Interviewer: The target is an actinomycete protein containing a ChsH2 C-terminal OB-fold domain: MSFLEPEPTPATAPFWEGVREGVLRLQRGRTTGRCFFYPRPHSPFDPDEEVEWFDASGRATLVSYIINHRPLPDVDVLSPIIALVRLEEGPTLMTNIVDVEPDPAHLALDMPLQVVFRAAGDAVLPVFTPAFTPTTSGASAGEVRA

The starting binder is an antibody Fv: VH: EVQLVESGGGLIQPGGSLRLSCAASGLSVSRRAMSWVRQAPGKGLEWVSVIFKSGSTNYADSVKGRFTISRDNSKNTLYLQMNSLRAEDTAVYYCARGLLGFLSWGQGTLVTVSS VL: DIQMTQSPSSLSASVGDRVTITCQASQDVSKLLNWYQQKPGKAPKLLIYDASKLETGVPSRFSGSGSGTDFTFTISSLQPEDIATYYCQQSYNFLYTFGQGTRLEIK

This is the structural model for those sequences.
């Protein structure tokens, strides 16, 4: 998740205030409720609609991913899994998947995800973990025992 | 206005159990990170546990396995279940909100563990 | 486990003095360092977050600086109402730890 500068600006400040409380704070159109990301003064859906900030659920599904097996030296990365996720509220985000082994056997498209917050360099960033804990001893998609 | 009110403290013998409550108003405990922080009489602050919006939790090593943080979203209340209590658990227990800093605090509830 | 060490443990100063308290982390915590004020019989109050940013409503005589392992909290001109114990606290890995506290008195 590197699409926002960690240093707050007036346009991004509410997002970072949300992080201070452990919430994913996003914008939506005040009338339609259509949610978007990248803070901006006008909705990309209707430029005449007033926008408001709100606290998103943090639920998402996995759209696509790559596994970077060879991160650059001197780069502080949250996870080798770089993913596009679709938020319950509609928008997609580029982010990391954490708390799961970086192996296709442990990832499935459309798998449910939940936002968590992790330190990365000078900032704390929203990243995503499987919505069910991978600590179950039973079989699942991408079983280690199989 | 945010208010956090702790209750459930009291005197208990070592090995006993106690559940603390933190009733919240002006915020939803289910929509943010919430913590318990304690302070032994005349001593400094010690973080105890956090529950995140996701429901995930962390615990200080001193309480791991004995204490359980939880919440009841319908009652807008945070809980701390304390089992196998020890004398060193004697403290004022505060409820606090925030992930990167504790923005609001209750006034605390005293737990005394003594024979 | 990230240990936070404050210095000094206590100090006494006159109204108008500049007061400095230091906090050292046992490992790099970036700028994820907070300062709290606790007056006798009261819950702590957040003064400084992110090492140097003032919480809303906090007087400008309070300031903080530092990054990594070494942090400084400063009161530029001590006031009588600043009698309190001050704590640093790291939020880097969500296994929060506080410094042992610095008790400040007015002489």
């Amino acid at each position: 998740m590197s699409f926002l500068e960690p240093e707050p600006t007036p346009a991004t400040a509410p997002f970072w205030e949300g992080v201070r409380e452990g919430v994913l704070r996003l914008q939506r159109g005040r009338t339609t409720g259509r949610c978007f990301f990248y803070p901006r003064p006008h909705s990309p859906f209707d430029p005449d609609e007033e926008v408001e900030w709100f606290d998103a659920s943090g639920r998402a599904t996995l759209v696509s991913y790559i596994i970077n097996h060879r991160p650059l030296p001197d780069v502080d990365v949250l996870s080798p899994i770089i993913a596009l996720v679709r938020l319950e509220e509609g928008p997609t985000l580029m982010t990391n998947i954490v708390d799961v082994e970086p192996d296709p056997a442990h990832l499935a498209l459309d798998m449910p995800l939940q936002v968590v917050f992790r330190a990365a360099g000078d900032a704390v960033l929203p990243v995503f973990t499987p919505a069910f804990t991978p600590t179950t001893s039973g079989a699942s998609a991408g079983e280690v025992r199989a | 206005e945010v208010q956090l009110v702790e209750s459930g403290g009291g005197l208990i013998q070592p090995g006993g159990s106690l559940r603390l409550s933190c009733a919240a108003s002006g915020l939803s405990v289910s929509r943010r990170a919430m913590s318990w922080v304690r302070q032994a009489p005349g001593k400094g602050l010690e973080w105890v546990s956090v529950i995140f919006k996701s429901g995930s939790t962390n615990y200080a090593d001193s309480v791991k396995g004995r204490f359980t943080i939880s919440r009841d979203n319908s009652k807008n209340t945070l809980y701390l279940q304390m089992n196998s209590l020890r004398a060193e658990d004697t403290a004022v227990y505060y409820c606090a909100r925030g992930l990167l800093g504790f923005l609001s605090w209750g006034q605390g509830t005293l737990v005394t563990v003594s024979s | 486990d990230i240990q936070m060490t404050q210095s000094p443990s206590s100090l006494s100063a006159s109204v108008g003095d500049r007061v400095t308290i230091t906090c050292q982390a046992s490992q790099d915590v970036s700028k994820l360092l907070n300062w709290y004020q606790q007056k006798p019989g009261k819950a702590p109050k957040l003064l400084i977050y992110d090492a140097s940013k003032l919480e809303t409503g906090v007087p400008s005589r309070f300031s903080g600086s530092g990054s990594g392992t070494d942090f400084t909290f400063t009161i530029s001109s001590l006031q009588p109402e600043d009698i309190a114990t001050y704590y640093c606290q790291q939020s880097y890995n969500f296994l929060y730890t506080f410094g042992q506290g610095t008790r400040l008195e007015i002489k």

Where do they meet?

Designer: Every structure and binding outcome here is a computed prediction, not a measurement. Numbering runs sequentially along each chain; binder residues are marked heavy or light, and the rest are the target's. The site centres on helical Arg20 and Glu21, flanked by strands and loops carrying Asp55, Phe117 and Val124. Heavy Arg32 and Arg97 form salt bridges with Glu21, while light Glu55 pairs with Arg20.

Interviewer: Heavy Leu99, in CDR-H3, makes a backbone hydrogen bond with Arg20 and rests against Glu21, Gly22 and Phe117. Is Leu99Val bad news for binding?

Designer: Yes, the prediction is worse, with no reliable pose. Valine is shorter and branches near the backbone, so it probably fills this space less well.

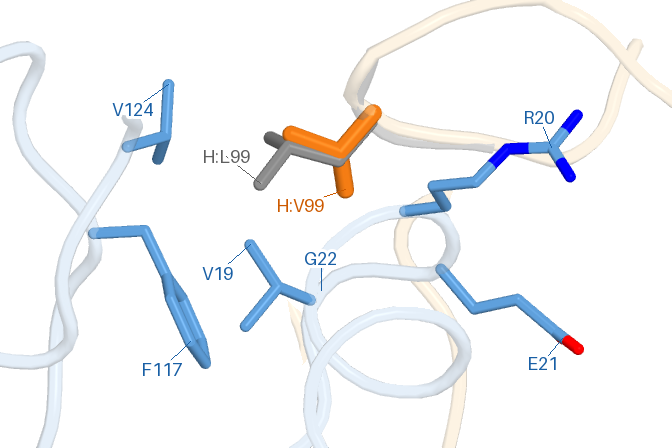
Heavy Leu99Val, overlaid on the earlier pose near Arg20, Glu21 and Phe117, with the old side chain gray, the new one orange and target residues blue. Dashes in these pictures mark polar contacts in a single prediction; a bond that most other predictions lack is treated as absent in the text.

Interviewer: Heavy Arg32, in CDR-H1, lies against its salt-bridge partner Glu21. Say whether Arg32Tyr hurts or helps.

Designer: It hurts predicted binding, and the antibody's placement becomes uncertain. Tyrosine lacks the positive charge that likely suits this acidic patch.

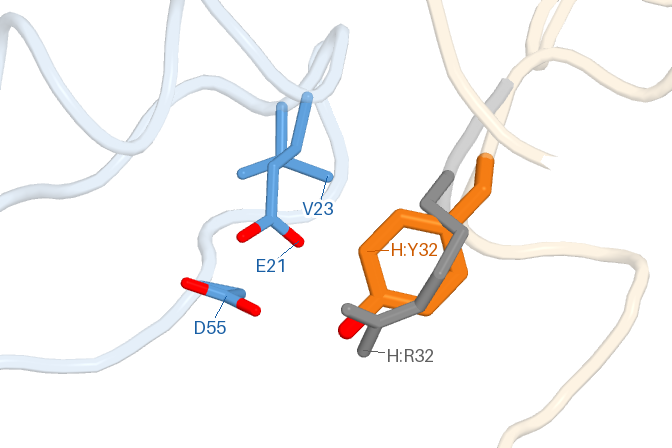
Heavy Arg32Tyr with Glu21, Val23 and Asp55.

Interviewer: Next door, heavy Ala33 bonds to Glu21, backbone to backbone. Is Ala33Asn harmful or helpful?

Designer: Harmful, apparently: no dependable complex is predicted. With the backbones so close, a larger side chain may not fit.

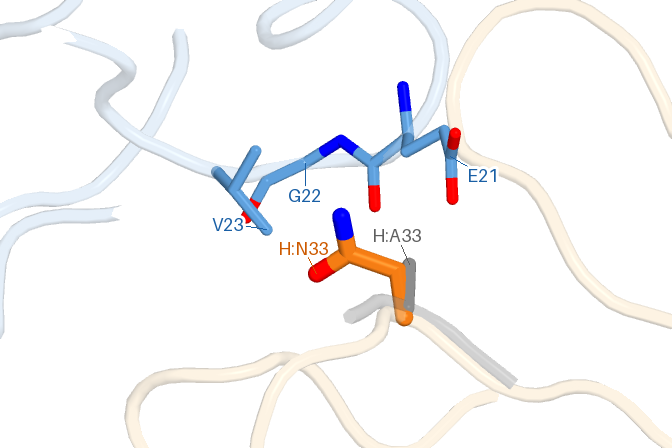
Heavy Ala33Asn on the earlier pose, beside Glu21, Gly22 and Val23.

Interviewer: Light Phe94, in CDR-L3, sits against Phe117. Is Phe94Tyr bad news?

Designer: No, it's good news in the prediction, and becomes the baseline. Tyrosine hydrogen-bonds to the backbone of Phe117, which may outweigh the bond light Ser30 loses with Asp122.

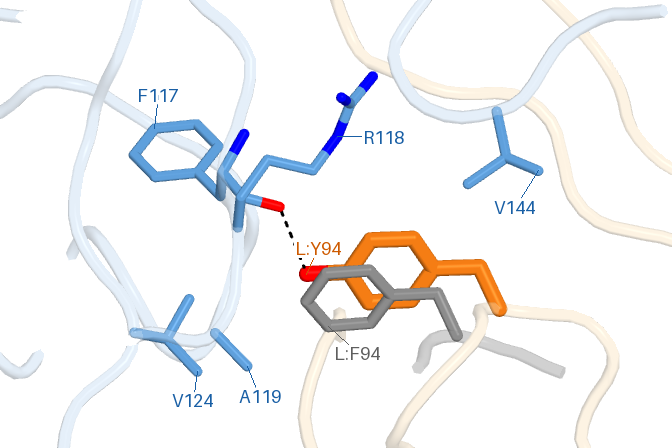
Light Phe94Tyr with Phe117, Arg118 and Ala119.

Interviewer: Its neighbour, light Asn93, has no consistent target contact. Does Asn93Ser hurt or help?

Designer: It hurts badly in the model, leaving no trustworthy pose. Contacts don't explain that; asparagine might support the loop's shape.

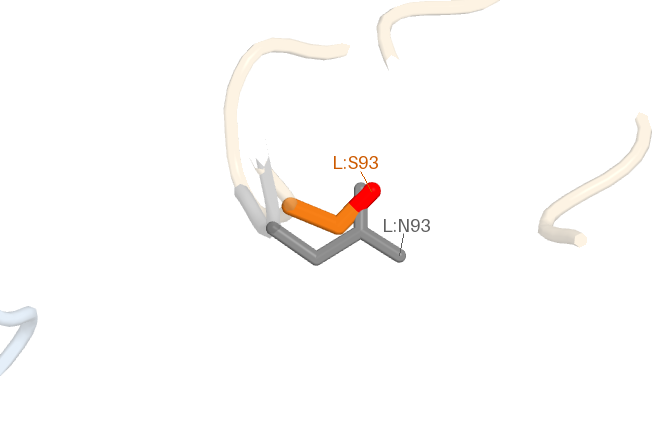
Light Asn93Ser on the earlier pose, with no target residue near enough to draw.

Interviewer: Light Tyr94 has that bond to Phe117. Is Tyr94Ile harmful or helpful?

Designer: Helpful, by the prediction, so it is carried forward. Isoleucine only grazes Arg118, but the antibody shifts. Heavy Phe52 gains Gln114 and Val116, heavy Lys53 trades its Ser57 bond for contact with Asp55, and heavy Ser54 leaves Gln114. Heavy Arg32 also moves away from the like-charged Arg25. The benefit probably comes from this rearrangement.

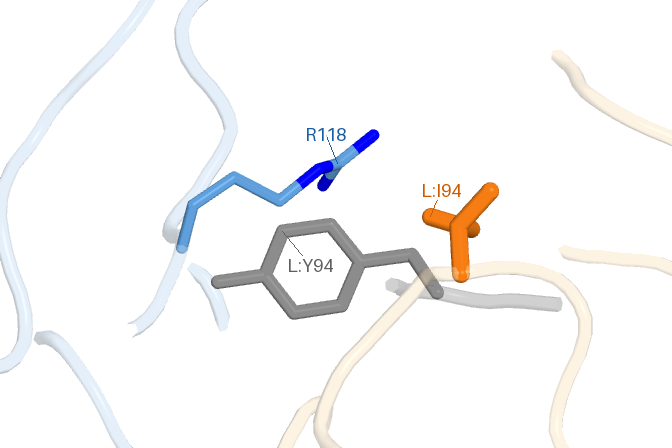
Light Tyr94Ile near Arg118, with the old binder overlaid on the new pose.

Interviewer: Heavy Arg32 still pairs with Glu21. Is Arg32Gly bad news?

Designer: Yes, predicted binding is far worse, with no settled pose. Glycine removes both charge and packing, and may loosen the loop.

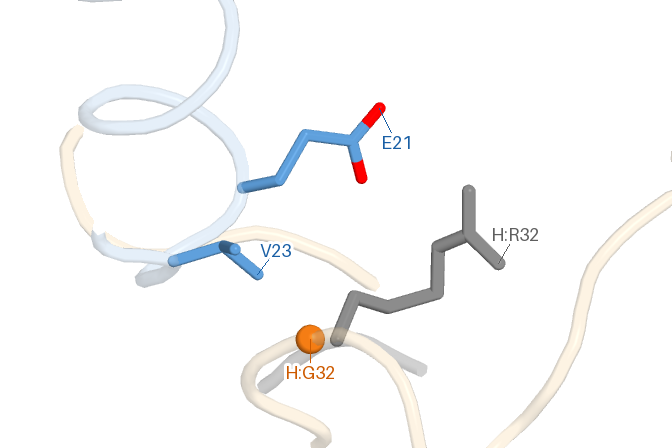
Heavy Arg32Gly on the earlier pose, by Glu21 and Val23.

Interviewer: Heavy Phe52, in CDR-H2, now leans on Gln114 and Val116. Say whether Phe52Met hurts or helps.

Designer: It hurts greatly in the prediction, and no convincing arrangement emerges. Flexible methionine may be a poor substitute for a flat, rigid ring against this strand.

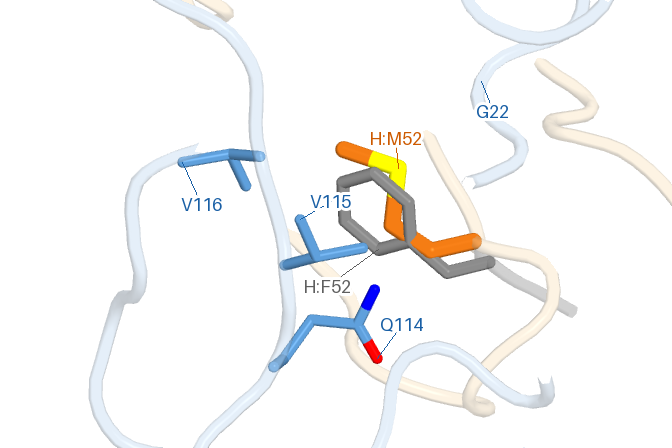
Heavy Phe52Met on the earlier pose, facing Gln114, Val115 and Val116.

Interviewer: Heavy Lys53 touches Asp55. Is Lys53Leu harmful or helpful?

Designer: Helpful, the model suggests, making it the baseline. The antibody adopts a different pose, with leucine against Val115. A hydrophobic side chain plausibly suits that spot, though the new pose complicates the explanation.

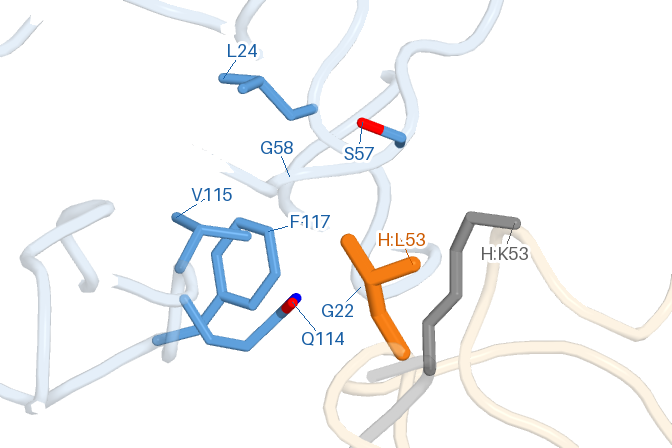
Heavy Lys53Leu with Leu24, Ser57, Val115 and Phe117.

Interviewer: In this pose, light Ile94 contacts Glu143 and Val144, while heavy Ser30, in CDR-H1, has no regular partner. Are heavy Ser30Gly and light Ile94Phe together bad news?

Designer: No, they're predicted to be good news, and both stay. Heavy Gly30 has no regular partner either, light Phe94 just brushes Phe117 and Val124, and heavy Leu99 loses Val144. These contacts don't explain the gain, and neither mutation can be credited alone.

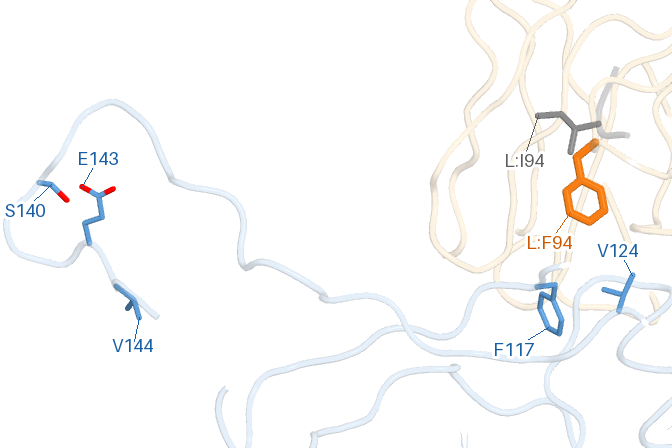
Light Ile94Phe with Phe117, Val124, Glu143 and Val144.

Interviewer: Heavy Arg32 now forms salt bridges with Glu21 and Asp55 and touches Val23, though it is near Arg25 again. Does Arg32Val hurt or help?

Designer: It hurts modelled binding. Valine nestles against Glu21 and Val23 but cannot form salt bridges. As with tyrosine and glycine, losing the charge seems costly.

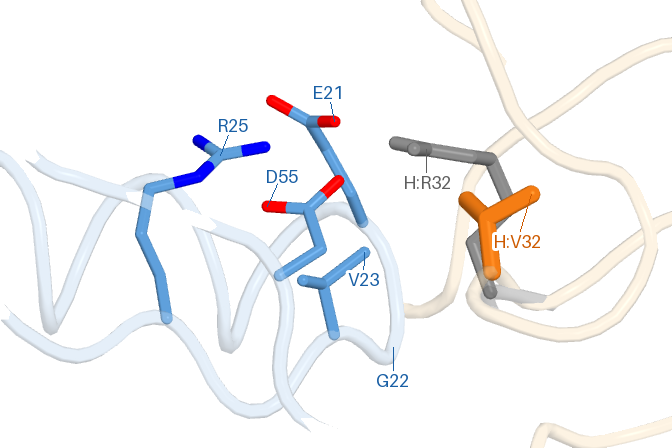
Heavy Arg32Val among Glu21, Val23, Arg25 and Asp55.

Interviewer: In CDR-H3, heavy Leu100 bonds to Arg20 through the backbone and presses on Arg20 and Val124, while heavy Leu103 touches Glu21. Are Leu100Trp and Leu103Trp together harmful or helpful?

Designer: Very harmful, apparently, with no credible pose predicted. The bulky rings may crowd the helix, but either mutation or both could be responsible.

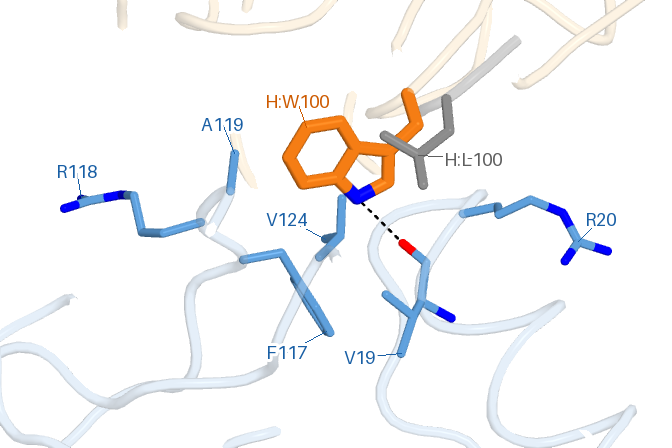
Heavy Leu100Trp near Val19, Arg20, Phe117 and Val124.

Interviewer: Heavy Leu100 therefore keeps those contacts with Arg20 and Val124. Is Leu100Asn alone bad news?

Designer: No, neither good nor bad in the prediction, so the baseline stands. The backbone bond survives, but this residue's packing goes, as does heavy Leu103's on Glu21. Heavy Arg31 and light Ser30 gain bonds to the backbones of Ala56 and Gly121, respectively, and light Lys31 meets Asp122. These may offset the losses.

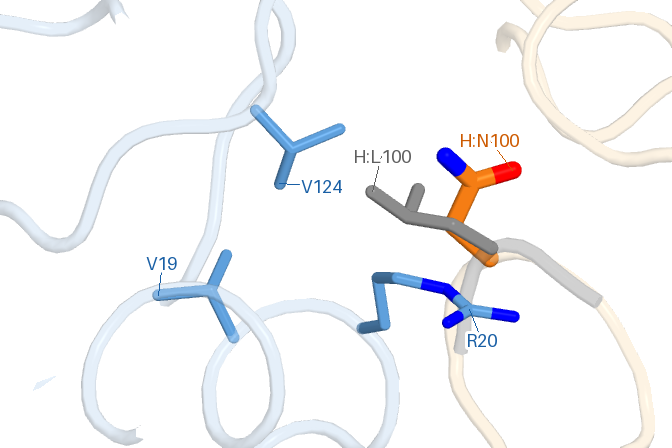
Heavy Leu100Asn with Val19, Arg20 and Val124.

Interviewer: Heavy Ser54, in CDR-H2, is back against Gln114. Say whether Ser54Thr hurts or helps.

Designer: It hurts, computationally. Threonine keeps that contact and heavy Arg32 gains packing on Glu21, but heavy Leu53 loses Val115. The extra methyl may nudge the loop away.

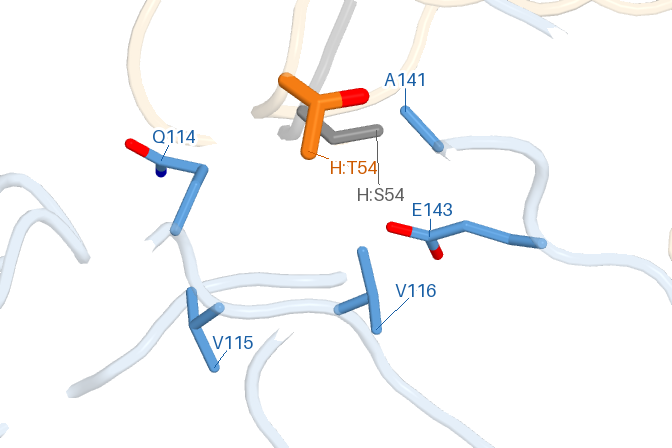
Heavy Ser54Thr with Gln114, Val115 and Val116.

Interviewer: Which design comes out best?

Designer: The one carrying heavy Ser30Gly and Lys53Leu, with light position 94 back at its original phenylalanine: VH: EVQLVESGGGLIQPGGSLRLSCAASGLSVGRRAMSWVRQAPGKGLEWVSVIFLSGSTNYADSVKGRFTISRDNSKNTLYLQMNSLRAEDTAVYYCARGLLGFLSWGQGTLVTVSS VL: DIQMTQSPSSLSASVGDRVTITCQASQDVSKLLNWYQQKPGKAPKLLIYDASKLETGVPSRFSGSGSGTDFTFTISSLQPEDIATYYCQQSYNFLYTFGQGTRLEIK

Its predicted binding is far better than the starting design's, and its interface is modelled with confidence.

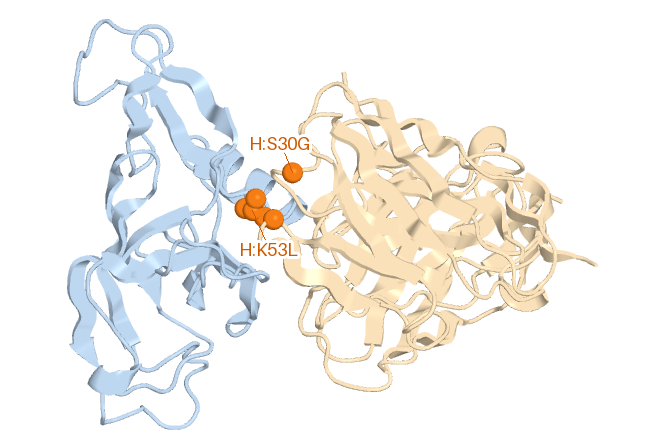
The final complex, target pale blue and binder pale orange, with side chains that differ from the start as orange spheres.

Interviewer: What does this target want from a binder?

Designer: The predictions favor a close grip on Arg20 and Glu21. Heavy Arg32 supplies positive charge to Glu21 and Asp55, joined at Glu21 by heavy Arg97, while light Glu55 and Tyr49 meet Arg20. Heavy Ala33, Leu99 and Leu100 provide backbone bonds, with a small side chain preferred at 33, leucine at 99, and either leucine or asparagine at 100.

Beside the strand, they favor hydrophobic heavy Leu53 on Val115 and small heavy Ser54 on Gln114. Light position 94 accepts several side chains, seemingly depending on context. The predictions argue against removing heavy Arg32's charge, placing tryptophans at both heavy 100 and 103, or casually replacing heavy Phe52 and light Asn93, even though neither makes a steady contact in the final complex.